# Nanobody mutations at the interface with a bacterial rhodanese domain-containing protein

Target, a bacterial rhodanese domain-containing protein: MEMDPAQALEFLQANPSATLLDVREVEENAYCALKGSLLIPLNSLSEALSYVDEKKAVVVYCHHGIRSLAAVRMLREKGFTKATSLRGGIDLWSTQIDASVPRY

Starting nanobody (VHH), numbered sequentially along the chain: EVQLQESGGGLVQAGGSLRLSCAASGSISSFYMVGWYRQAPGKQREVVAVIWRGGYIYYVDSVKGRFTISRDNAKNTVYLQMNSLKPEDTAVYYCNVIPSVNVVVREWGKGTLVTVSS

Predicted starting complex, target first:
Amino acid sequence: MEMDPAQALEFLQANPSATLLDVREVEENAYCALKGSLLIPLNSLSEALSYVDEKKAVVVYCHHGIRSLAAVRMLREKGFTKATSLRGGIDLWSTQIDASVPRY
Amino acid sequence: EVQLQESGGGLVQAGGSLRLSCAASGSISSFYMVGWYRQAPGKQREVVAVIWRGGYIYYVDSVKGRFTISRDNAKNTVYLQMNSLKPEDTAVYYCNVIPSVNVVVREWGKGTLVTVSS
């Protein structure tokens, strides 16, 4: 259900059409975001599933990887059986993959 | 449930200053996020400034350099110092908190009106 940052980088490079789903709050996304990500806050996700393309792989992230795990469990129950969570969220991504992404 | 009470709004001439205060019923040092939003007549509510638990601060571009968000943890109070006010800053200003990131529940104040005359 999870990928670490290095695994996610390789996956996204190999799958450029995959959806990168940010389930954080609006203010967090405004402060920093992974490039190309779609923002649907966790509490809005169940009502907004039509915005997530079910034909594409989905990589879900949040700040530290806890909200995104909850999102993946819900997505898998709704038929997104290959949805995965970014371990450690955007915070770990900043430290391991791309230092230009600010931490908070 | 966190209770929030804003104060400090009013009428001010362009170029002037105001300081908004928001008193909270809980320990704001433990909250994931504290911040200020505003809503002008006929507009959507927009973020003005936020402080995350780690101390990092975000400002919307239109207020950067003019507004300063701060907090006093001992008084459980969040402040917004607004300098060089412009007519386009006229809005109802709302205090907002997210106490915990695990269950994202926002708590809002009732708002305080700021009117900036030209």
């Amino acid at each position: 259900m999870e990928m670490d940052p290095a695994q996610a980088l390789e996956f996204l490079q190999a799958n450029p059409s995959a959806t990168l789903l940010d389930v954080r709050e609006v203010e967090e996304n405004a402060y920093c975001a992974l490039k190309g990500s779609l923002l649907i806050p966790l509490n809005s996700l169940s009502e907004a599933l039509s915005y997530v393309d079910e034909k594409k792989a989905v990589v879900v992230y949040c700040h530290h990887g806890i909200r995104s795990l909850a999102a993946v469990r819900m997505l898998r129950e709704k038929g997104f059986t290959k949805a995965t969570s970014l371990r450690g969220g955007i915070d770990l991504w900043s430290t391991q993959i791309d230092a230009s992404v600010p931490r908070y | 449930e966190v209770q929030l009470q804003e104060s400090g709004g009013g009428l001010v001439q362009a170029g002037g200053s105001l300081r908004l205060s928001c008193a909270a019923s809980g320990s704001i040092s433990s909250f994931y996020m504290v911040g200020w939003y505003r809503q002008a007549p006929g507009k959507q509510r927009e973020v003005v400034a936020v402080i995350w638990r780690g101390g990092y601060i975000y400002y919307v571009d239109s207020v950067k350099g003019r507004f300063t968000i701060s907090r006093d943890n001992a008084k459980n109070t969040v402040y917004l110092q607004m300098n060089s006010l412009k007519p386009e800053d006229t809005a109802v200003y709302y205090c907002n908190v997210i106490p915990s990131v695990n269950v994202v529940v926002r708590e809002w104040g009732k708002g305080t009106l700021v009117t900036v005359s030209s």

All structures and binding outcomes described here were computed, and none was measured experimentally.

## The CDR loops

In round 1, the W52N variant appeared from the prediction to bind much less strongly than the parent, the starting nanobody. Binder Trp52, in CDR2, had rested against target Glu27, Glu28, Tyr31 and Tyr104, whereas the variant could not be placed reliably. A small polar amide was probably unable to cover the surface that the indole had covered.

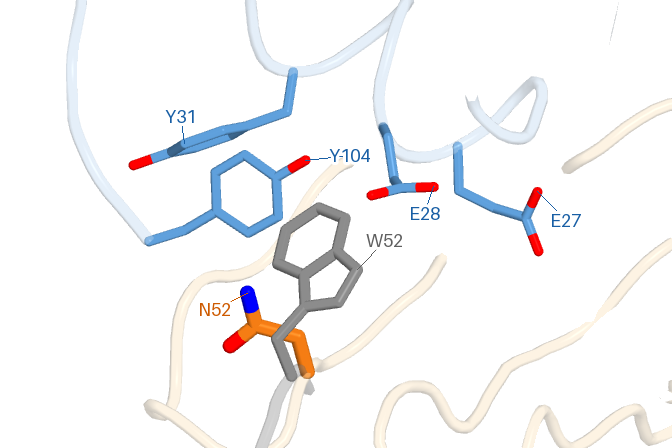
W52N beside target Glu27, Glu28, Tyr31 and Tyr104, with the old side chain in gray, the new one in orange and target residues in blue. Dashes in these pictures mark polar contacts in a single prediction; a bond that most other predictions lack is treated as absent in the text.

In round 2, predicted affinity with S100G declined from the parent. Neither serine nor glycine at this CDR3 position made lasting contact with the target, but neighboring binder Val101 lost its packing against target Arg67. Glycine may have loosened the loop, an indirect effect that the contacts alone could not establish.

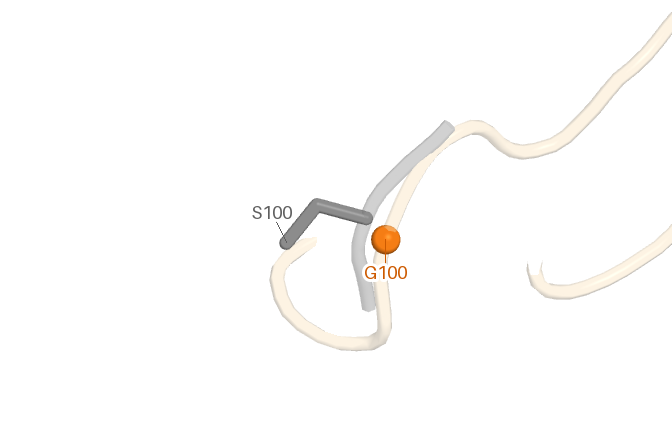
S100G, with no target residue near enough to be drawn.

In round 3, Y32D with Y56E was a large step backward in modelled binding. Binder Tyr32, in CDR1, had hydrogen-bonded to target Glu28, His63 and Arg67, and binder Tyr56, in CDR2, had lain against target Arg103 and Tyr104. No dependable complex emerged. Exchanging aromatic rings for carboxylates near a glutamate-rich surface plausibly cost packing and added repulsion, though the mutations were not tested separately.

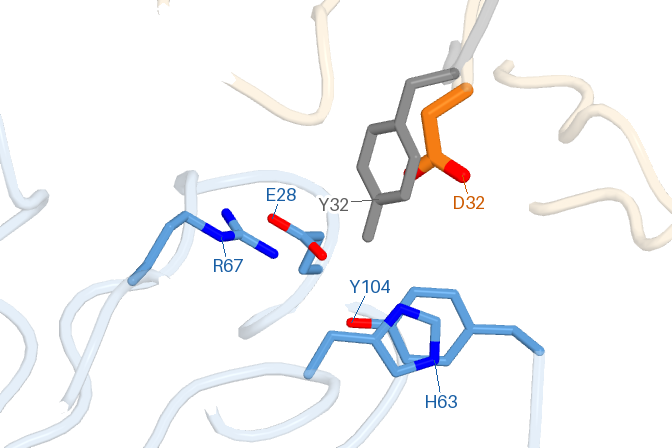
Y32D overlaid on the parent's pose, with target Glu28, His63, Arg67 and Tyr104.

In round 4, W52F was predicted to hinder binding severely. Phenylalanine kept an aromatic ring where binder Trp52 had met target Glu27, Glu28, Tyr31 and Tyr104, yet the binding mode became uncertain. With this parent's surrounding residues, the smaller ring was apparently an inadequate substitute.

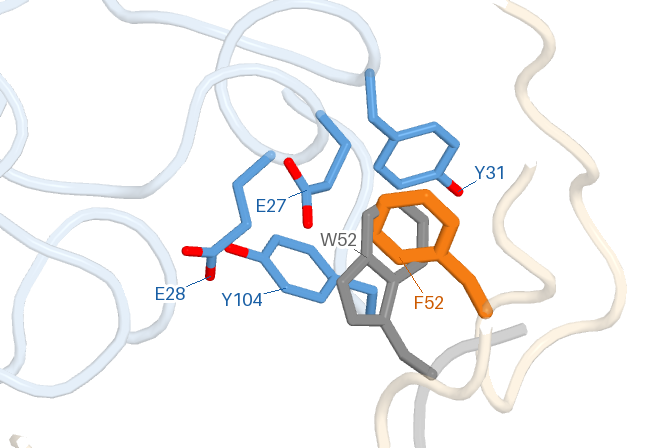
W52F with target Glu27, Glu28, Tyr31 and Tyr104.

In round 5, the binder bearing V104P performed like the parent in the calculation and was not retained. At this CDR3 position, both valine and proline packed against target Glu25 and made a backbone hydrogen bond to target Asn43. Proline has no backbone NH, so its bond presumably used the carbonyl, and its compact ring seemed to serve as well as valine.

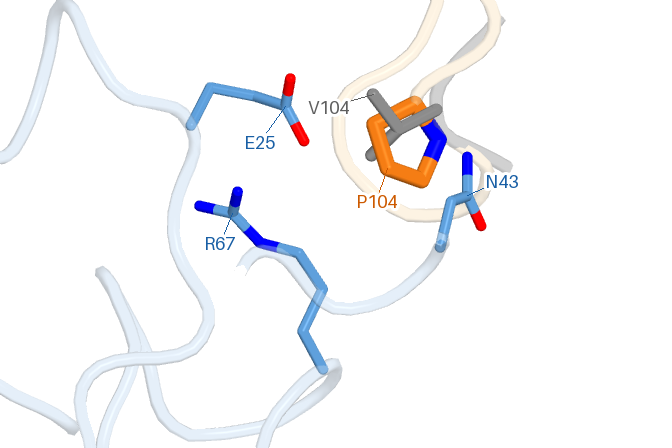
V104P with target Glu25, Asn43 and Arg67.

## The surface around target Glu27 and Glu28

In round 6, the form carrying Y32N and R106P was computed to perform far worse than the parent. Binder Arg106, in CDR3, had formed salt bridges with target Glu25 and Glu27, while binder Tyr32 had packed on and hydrogen-bonded to target Glu28. The variant had no reliable placement. Proline removed a complementary charge and asparagine lacked the reach of tyrosine, so either mutation could have been responsible.

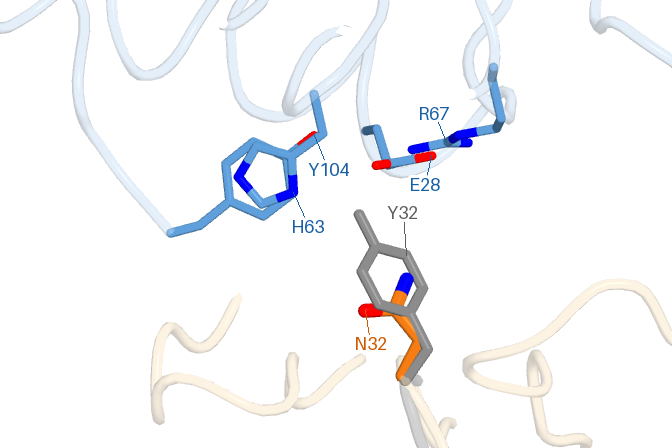
Y32N overlaid on the parent's pose, with target Glu28, His63, Arg67 and Tyr104.

In round 7, the N96P variant seemed, as modelled, to bind much more weakly than the parent. Binder Asn96, at the base of CDR3, had only grazed target Glu27, so direct contact did little to explain why the variant lacked a well-defined complex. Proline may have distorted the strand leading into the loop.

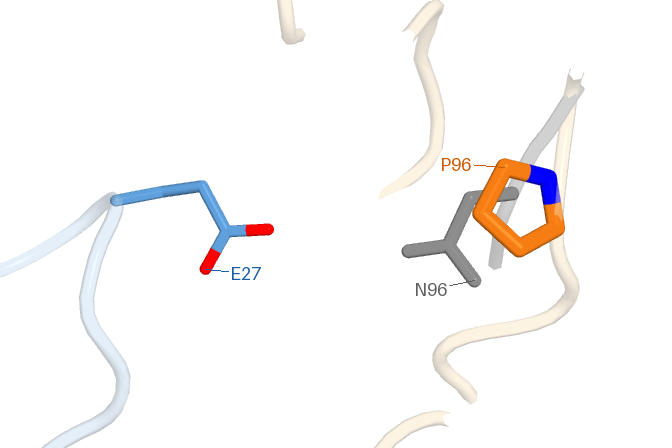
N96P overlaid on the parent's pose, with target Glu27.

In round 8, expected affinity with V50Y fell sharply from that of the parent. Binder Val50, in CDR2, had packed against helical target Glu27 alongside binder Met33, Tyr37 and Val47. No trustworthy arrangement was obtained with tyrosine, which was probably too bulky for this closely surrounded site.

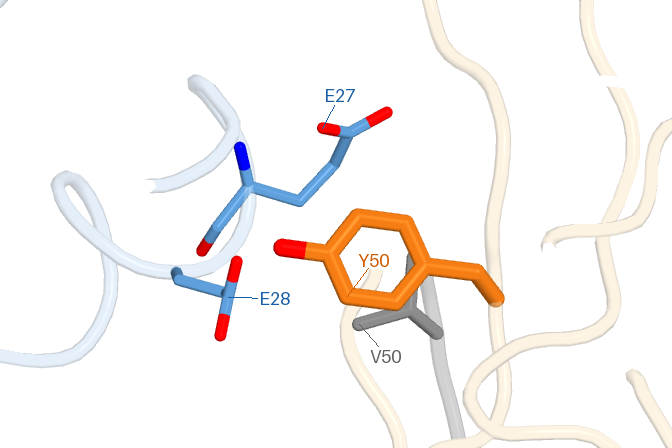
V50Y with target Glu27 and Glu28.

In round 9, Y32V with Y56E was a major setback for predicted binding, and the complex was again unresolved. Valine offered neither the ring nor the hydroxyl that binder Tyr32 had presented to target Glu28, His63 and Arg67. Glutamate again replaced the binder ring beside target Arg103 and Tyr104. Avoiding a negative charge at position 32 therefore did not rescue the pair, but the share due to Y56E remained unknown.

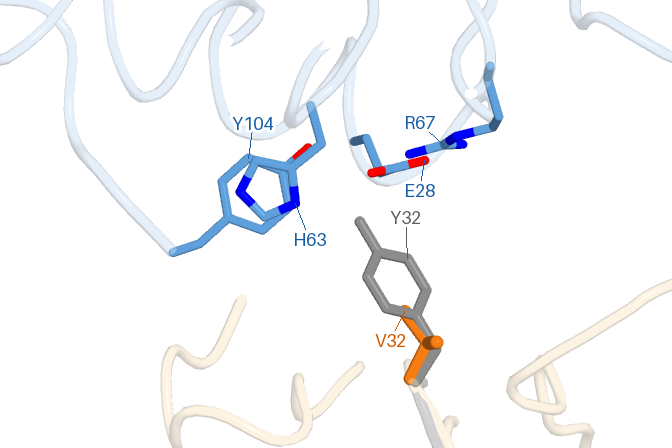
Y32V overlaid on the parent's pose, with target Glu28, His63, Arg67 and Tyr104.

## The patch at target Tyr31 and Tyr104 and its surroundings

In round 10, G54S with V101P was predicted to help binding, and the double mutant became the parent. In CDR2, binder Gly54 had made no persistent contact, and serine only brushed target Tyr104. In CDR3, the packing of binder Val101 against target Arg67 dwindled to a light touch with proline. These contacts did not explain the gain. Both mutations restrict backbone freedom and may have steadied their loops, but neither could be credited individually.

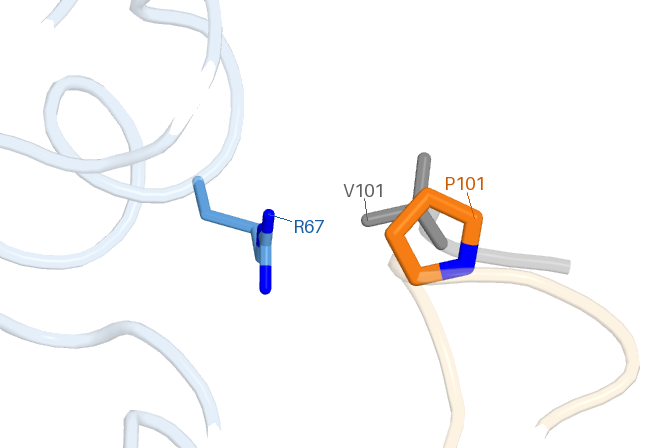
V101P with target Arg67.

In round 11, the binder bearing Y56P outperformed the parent in the prediction and was carried forward. Binder Tyr56 had packed against target Arg103 and Tyr104, whereas proline lay against target Tyr31 and Tyr104. Binder Trp52 also regained the contact with target Tyr31 seen in the starting design. Proline rings often pack well against aromatic faces, and the shift toward the target's tyrosines may have seated CDR2 better.

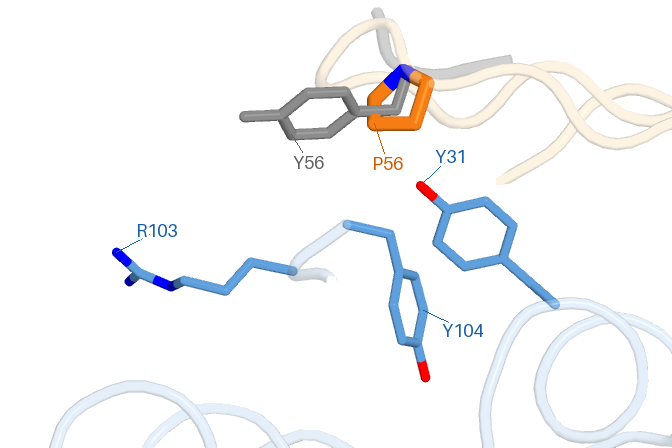
Y56P with target Tyr31, Arg103 and Tyr104.

In round 12, the W52F form was computed to perform better than the parent and replaced it. Binder Phe52 gave up the tryptophan's contact with target Glu27 but kept those with Glu28, Tyr31 and Tyr104, and binder Tyr32 recovered its hydrogen bond to target Arg67. The same mutation had been strongly unfavorable in round 4, before Ser54, Pro56 and Pro101 entered the binder. The preferred ring size thus seemed to depend on context, perhaps because the altered CDR2 let a smaller ring settle closely.

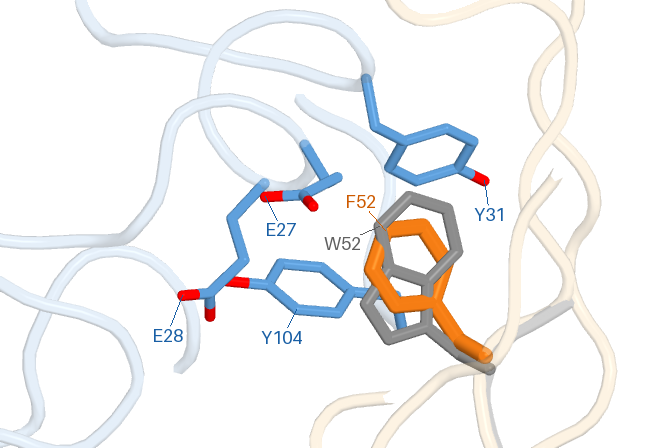
W52F with target Glu27, Glu28, Tyr31 and Tyr104.

In round 13, the variant combining Y32F and P56R appeared in the model to bind about as strongly as the parent, which was kept. Binder Phe32 lost the tyrosine's hydrogen bonds and its packing on target His63, but lay against target Glu28 and Tyr104. Binder Arg56 preserved the packing on target Tyr31 and Tyr104 and added a hydrogen bond to the backbone of target Arg103. The ring at position 32 may have mattered more than its hydroxyl, or a gain at position 56 may have offset a loss.

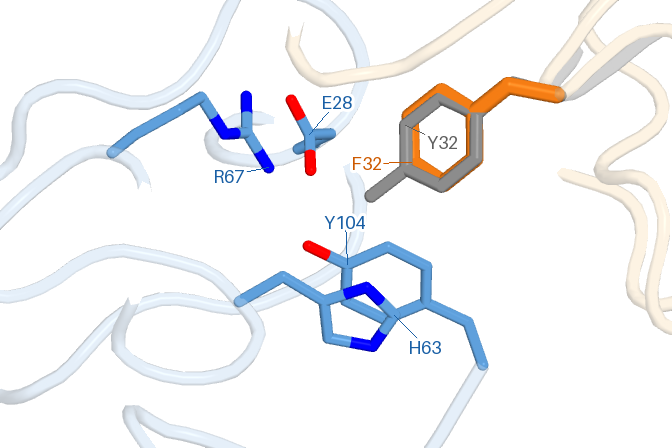
Y32F with target Glu28, His63, Arg67 and Tyr104.

In round 14, predicted affinity with F52N dropped far below that of the parent. Binder Phe52 had been in contact with target Glu28, Tyr31 and Tyr104, and the asparagine variant could not be positioned with confidence. Together with round 1, this suggested that the site needed a broad aromatic surface in either background.

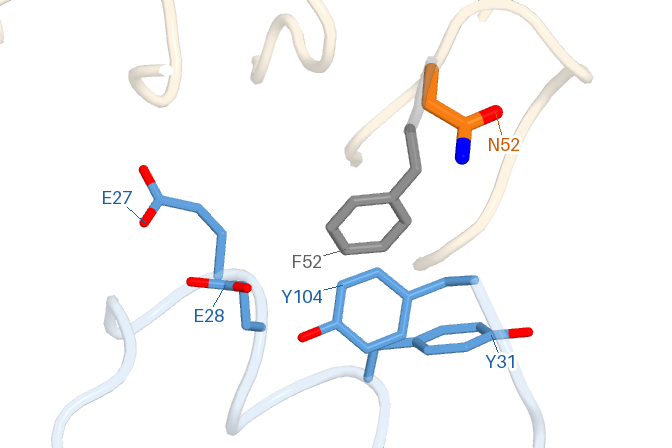
F52N overlaid on the parent's pose, with target Glu27, Glu28, Tyr31 and Tyr104.

## Binder position 32 and the contacts near target Glu25

In round 15, Y32G with V104S was a large step down in computed binding. Glycine kept none of the contacts of binder Tyr32 with target Glu28, His63 and Arg67. Binder Ser104 still packed against target Glu25, as valine had, and added a hydrogen bond to it and a backbone hydrogen bond to target Asn43. The missing ring was the likelier cause, although an unfavorable contribution from serine could not be excluded.

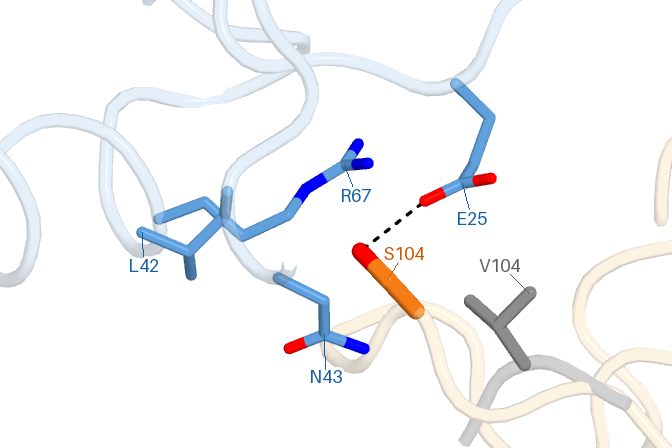
V104S with target Glu25, Leu42, Asn43 and Arg67.

In round 16, Y32S with R106Q was expected to impair binding greatly, and no convincing complex was found. Serine retained a hydroxyl, but probably too near the backbone to reach the partners of binder Tyr32. Glutamine was polar but lacked the charge with which binder Arg106 had paired with target Glu25 and Glu27. As in round 6, the effects at these positions could not be separated.

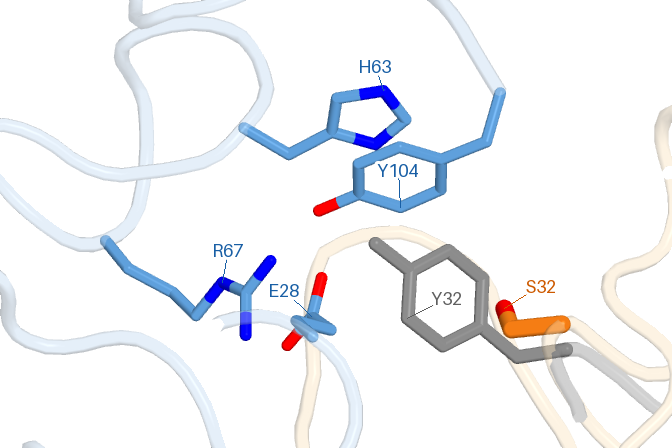
Y32S with target Glu28, His63, Arg67 and Tyr104.

In round 17, the binder bearing Y32G and Y58Q underperformed the parent by a wide margin in the prediction. Binder Gly32 again made no stable contact. In CDR2, binder Tyr58 had covered target Ala30 and Tyr31, whereas glutamine reached only Tyr31. New packing of binder Ser54 against target Tyr104 evidently did not make up for the changes, both of which removed an aromatic ring from the interface.

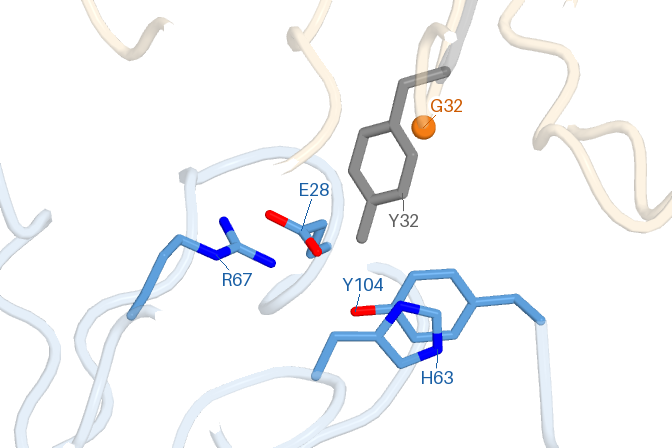
Y32G with target Glu28, His63, Arg67 and Tyr104.

In round 18, the form with P101I and R106K was modelled to perform much worse than the parent. Binder Ile101 packed against target Arg67, which proline had scarcely reached, and binder Lys106 kept the salt bridges to target Glu25 and Glu27. The only contact lost was the packing of binder Tyr32 against target His63, which hardly explained so large a decline. CDR3 may have depended on the rigidity of proline, on the broader guanidinium group of arginine, or on both.

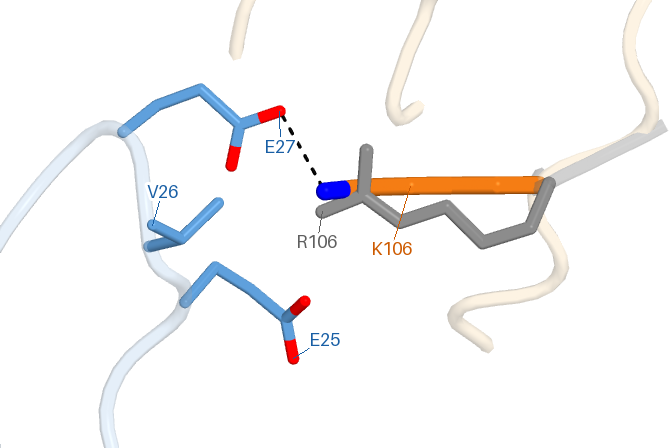
R106K with target Glu25, Val26 and Glu27.

## The interface as a whole

The best design was the round 12 variant, carrying W52F, G54S, Y56P and V101P. It was predicted to bind far better than the starting nanobody, with a confidently modelled interface.

Final sequence: EVQLQESGGGLVQAGGSLRLSCAASGSISSFYMVGWYRQAPGKQREVVAVIFRSGPIYYVDSVKGRFTISRDNAKNTVYLQMNSLKPEDTAVYYCNVIPSPNVVVREWGKGTLVTVSS

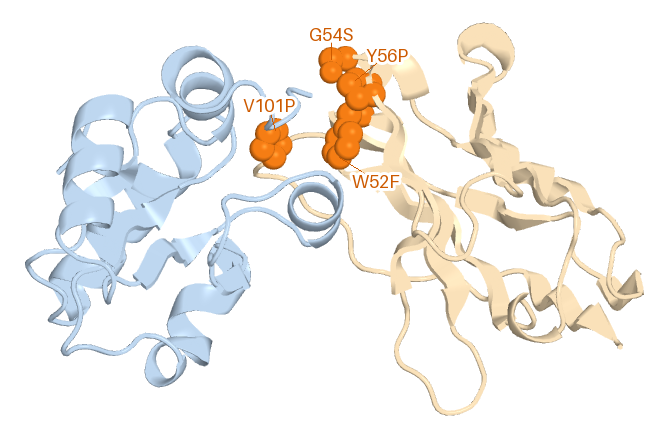
The whole final complex, with the target in pale blue, the binder in pale orange and side chains that differ from the start as orange spheres.

The predictions favored a binder that enclosed the target's acidic patch and covered the adjacent tyrosines. Target Glu27 was surrounded by binder Met33, Val47, Val50 and the hydrogen-bonding framework residue Tyr37, with compact valine preferred to tyrosine at position 50. Binder Arg106 paired with target Glu25 and Glu27, while binder Ile98 and Val104 packed against Glu25. Every replacement of Arg106, even by lysine, fared poorly, although each accompanied another mutation.

Aromatic side chains were favored at binder position 32, facing target Glu28, His63 and Arg67, and at position 52, facing target Glu28, Tyr31 and Tyr104. Tyrosine at 32 supplied both packing and hydrogen bonds, and the choice between tryptophan and phenylalanine at 52 depended on the rest of the binder. Binder Pro56 and Tyr58 completed the cover over target Tyr31, and Ser54 and Pro101 were favored as a pair despite little direct contact.

The predictions argued against asparagine at binder position 52, tyrosine at 50, proline at 96 and glycine at 100, and against the combinations that removed the ring at 32. They also favored judging each mutation in its current background, since added contacts did not reliably bring better predicted binding.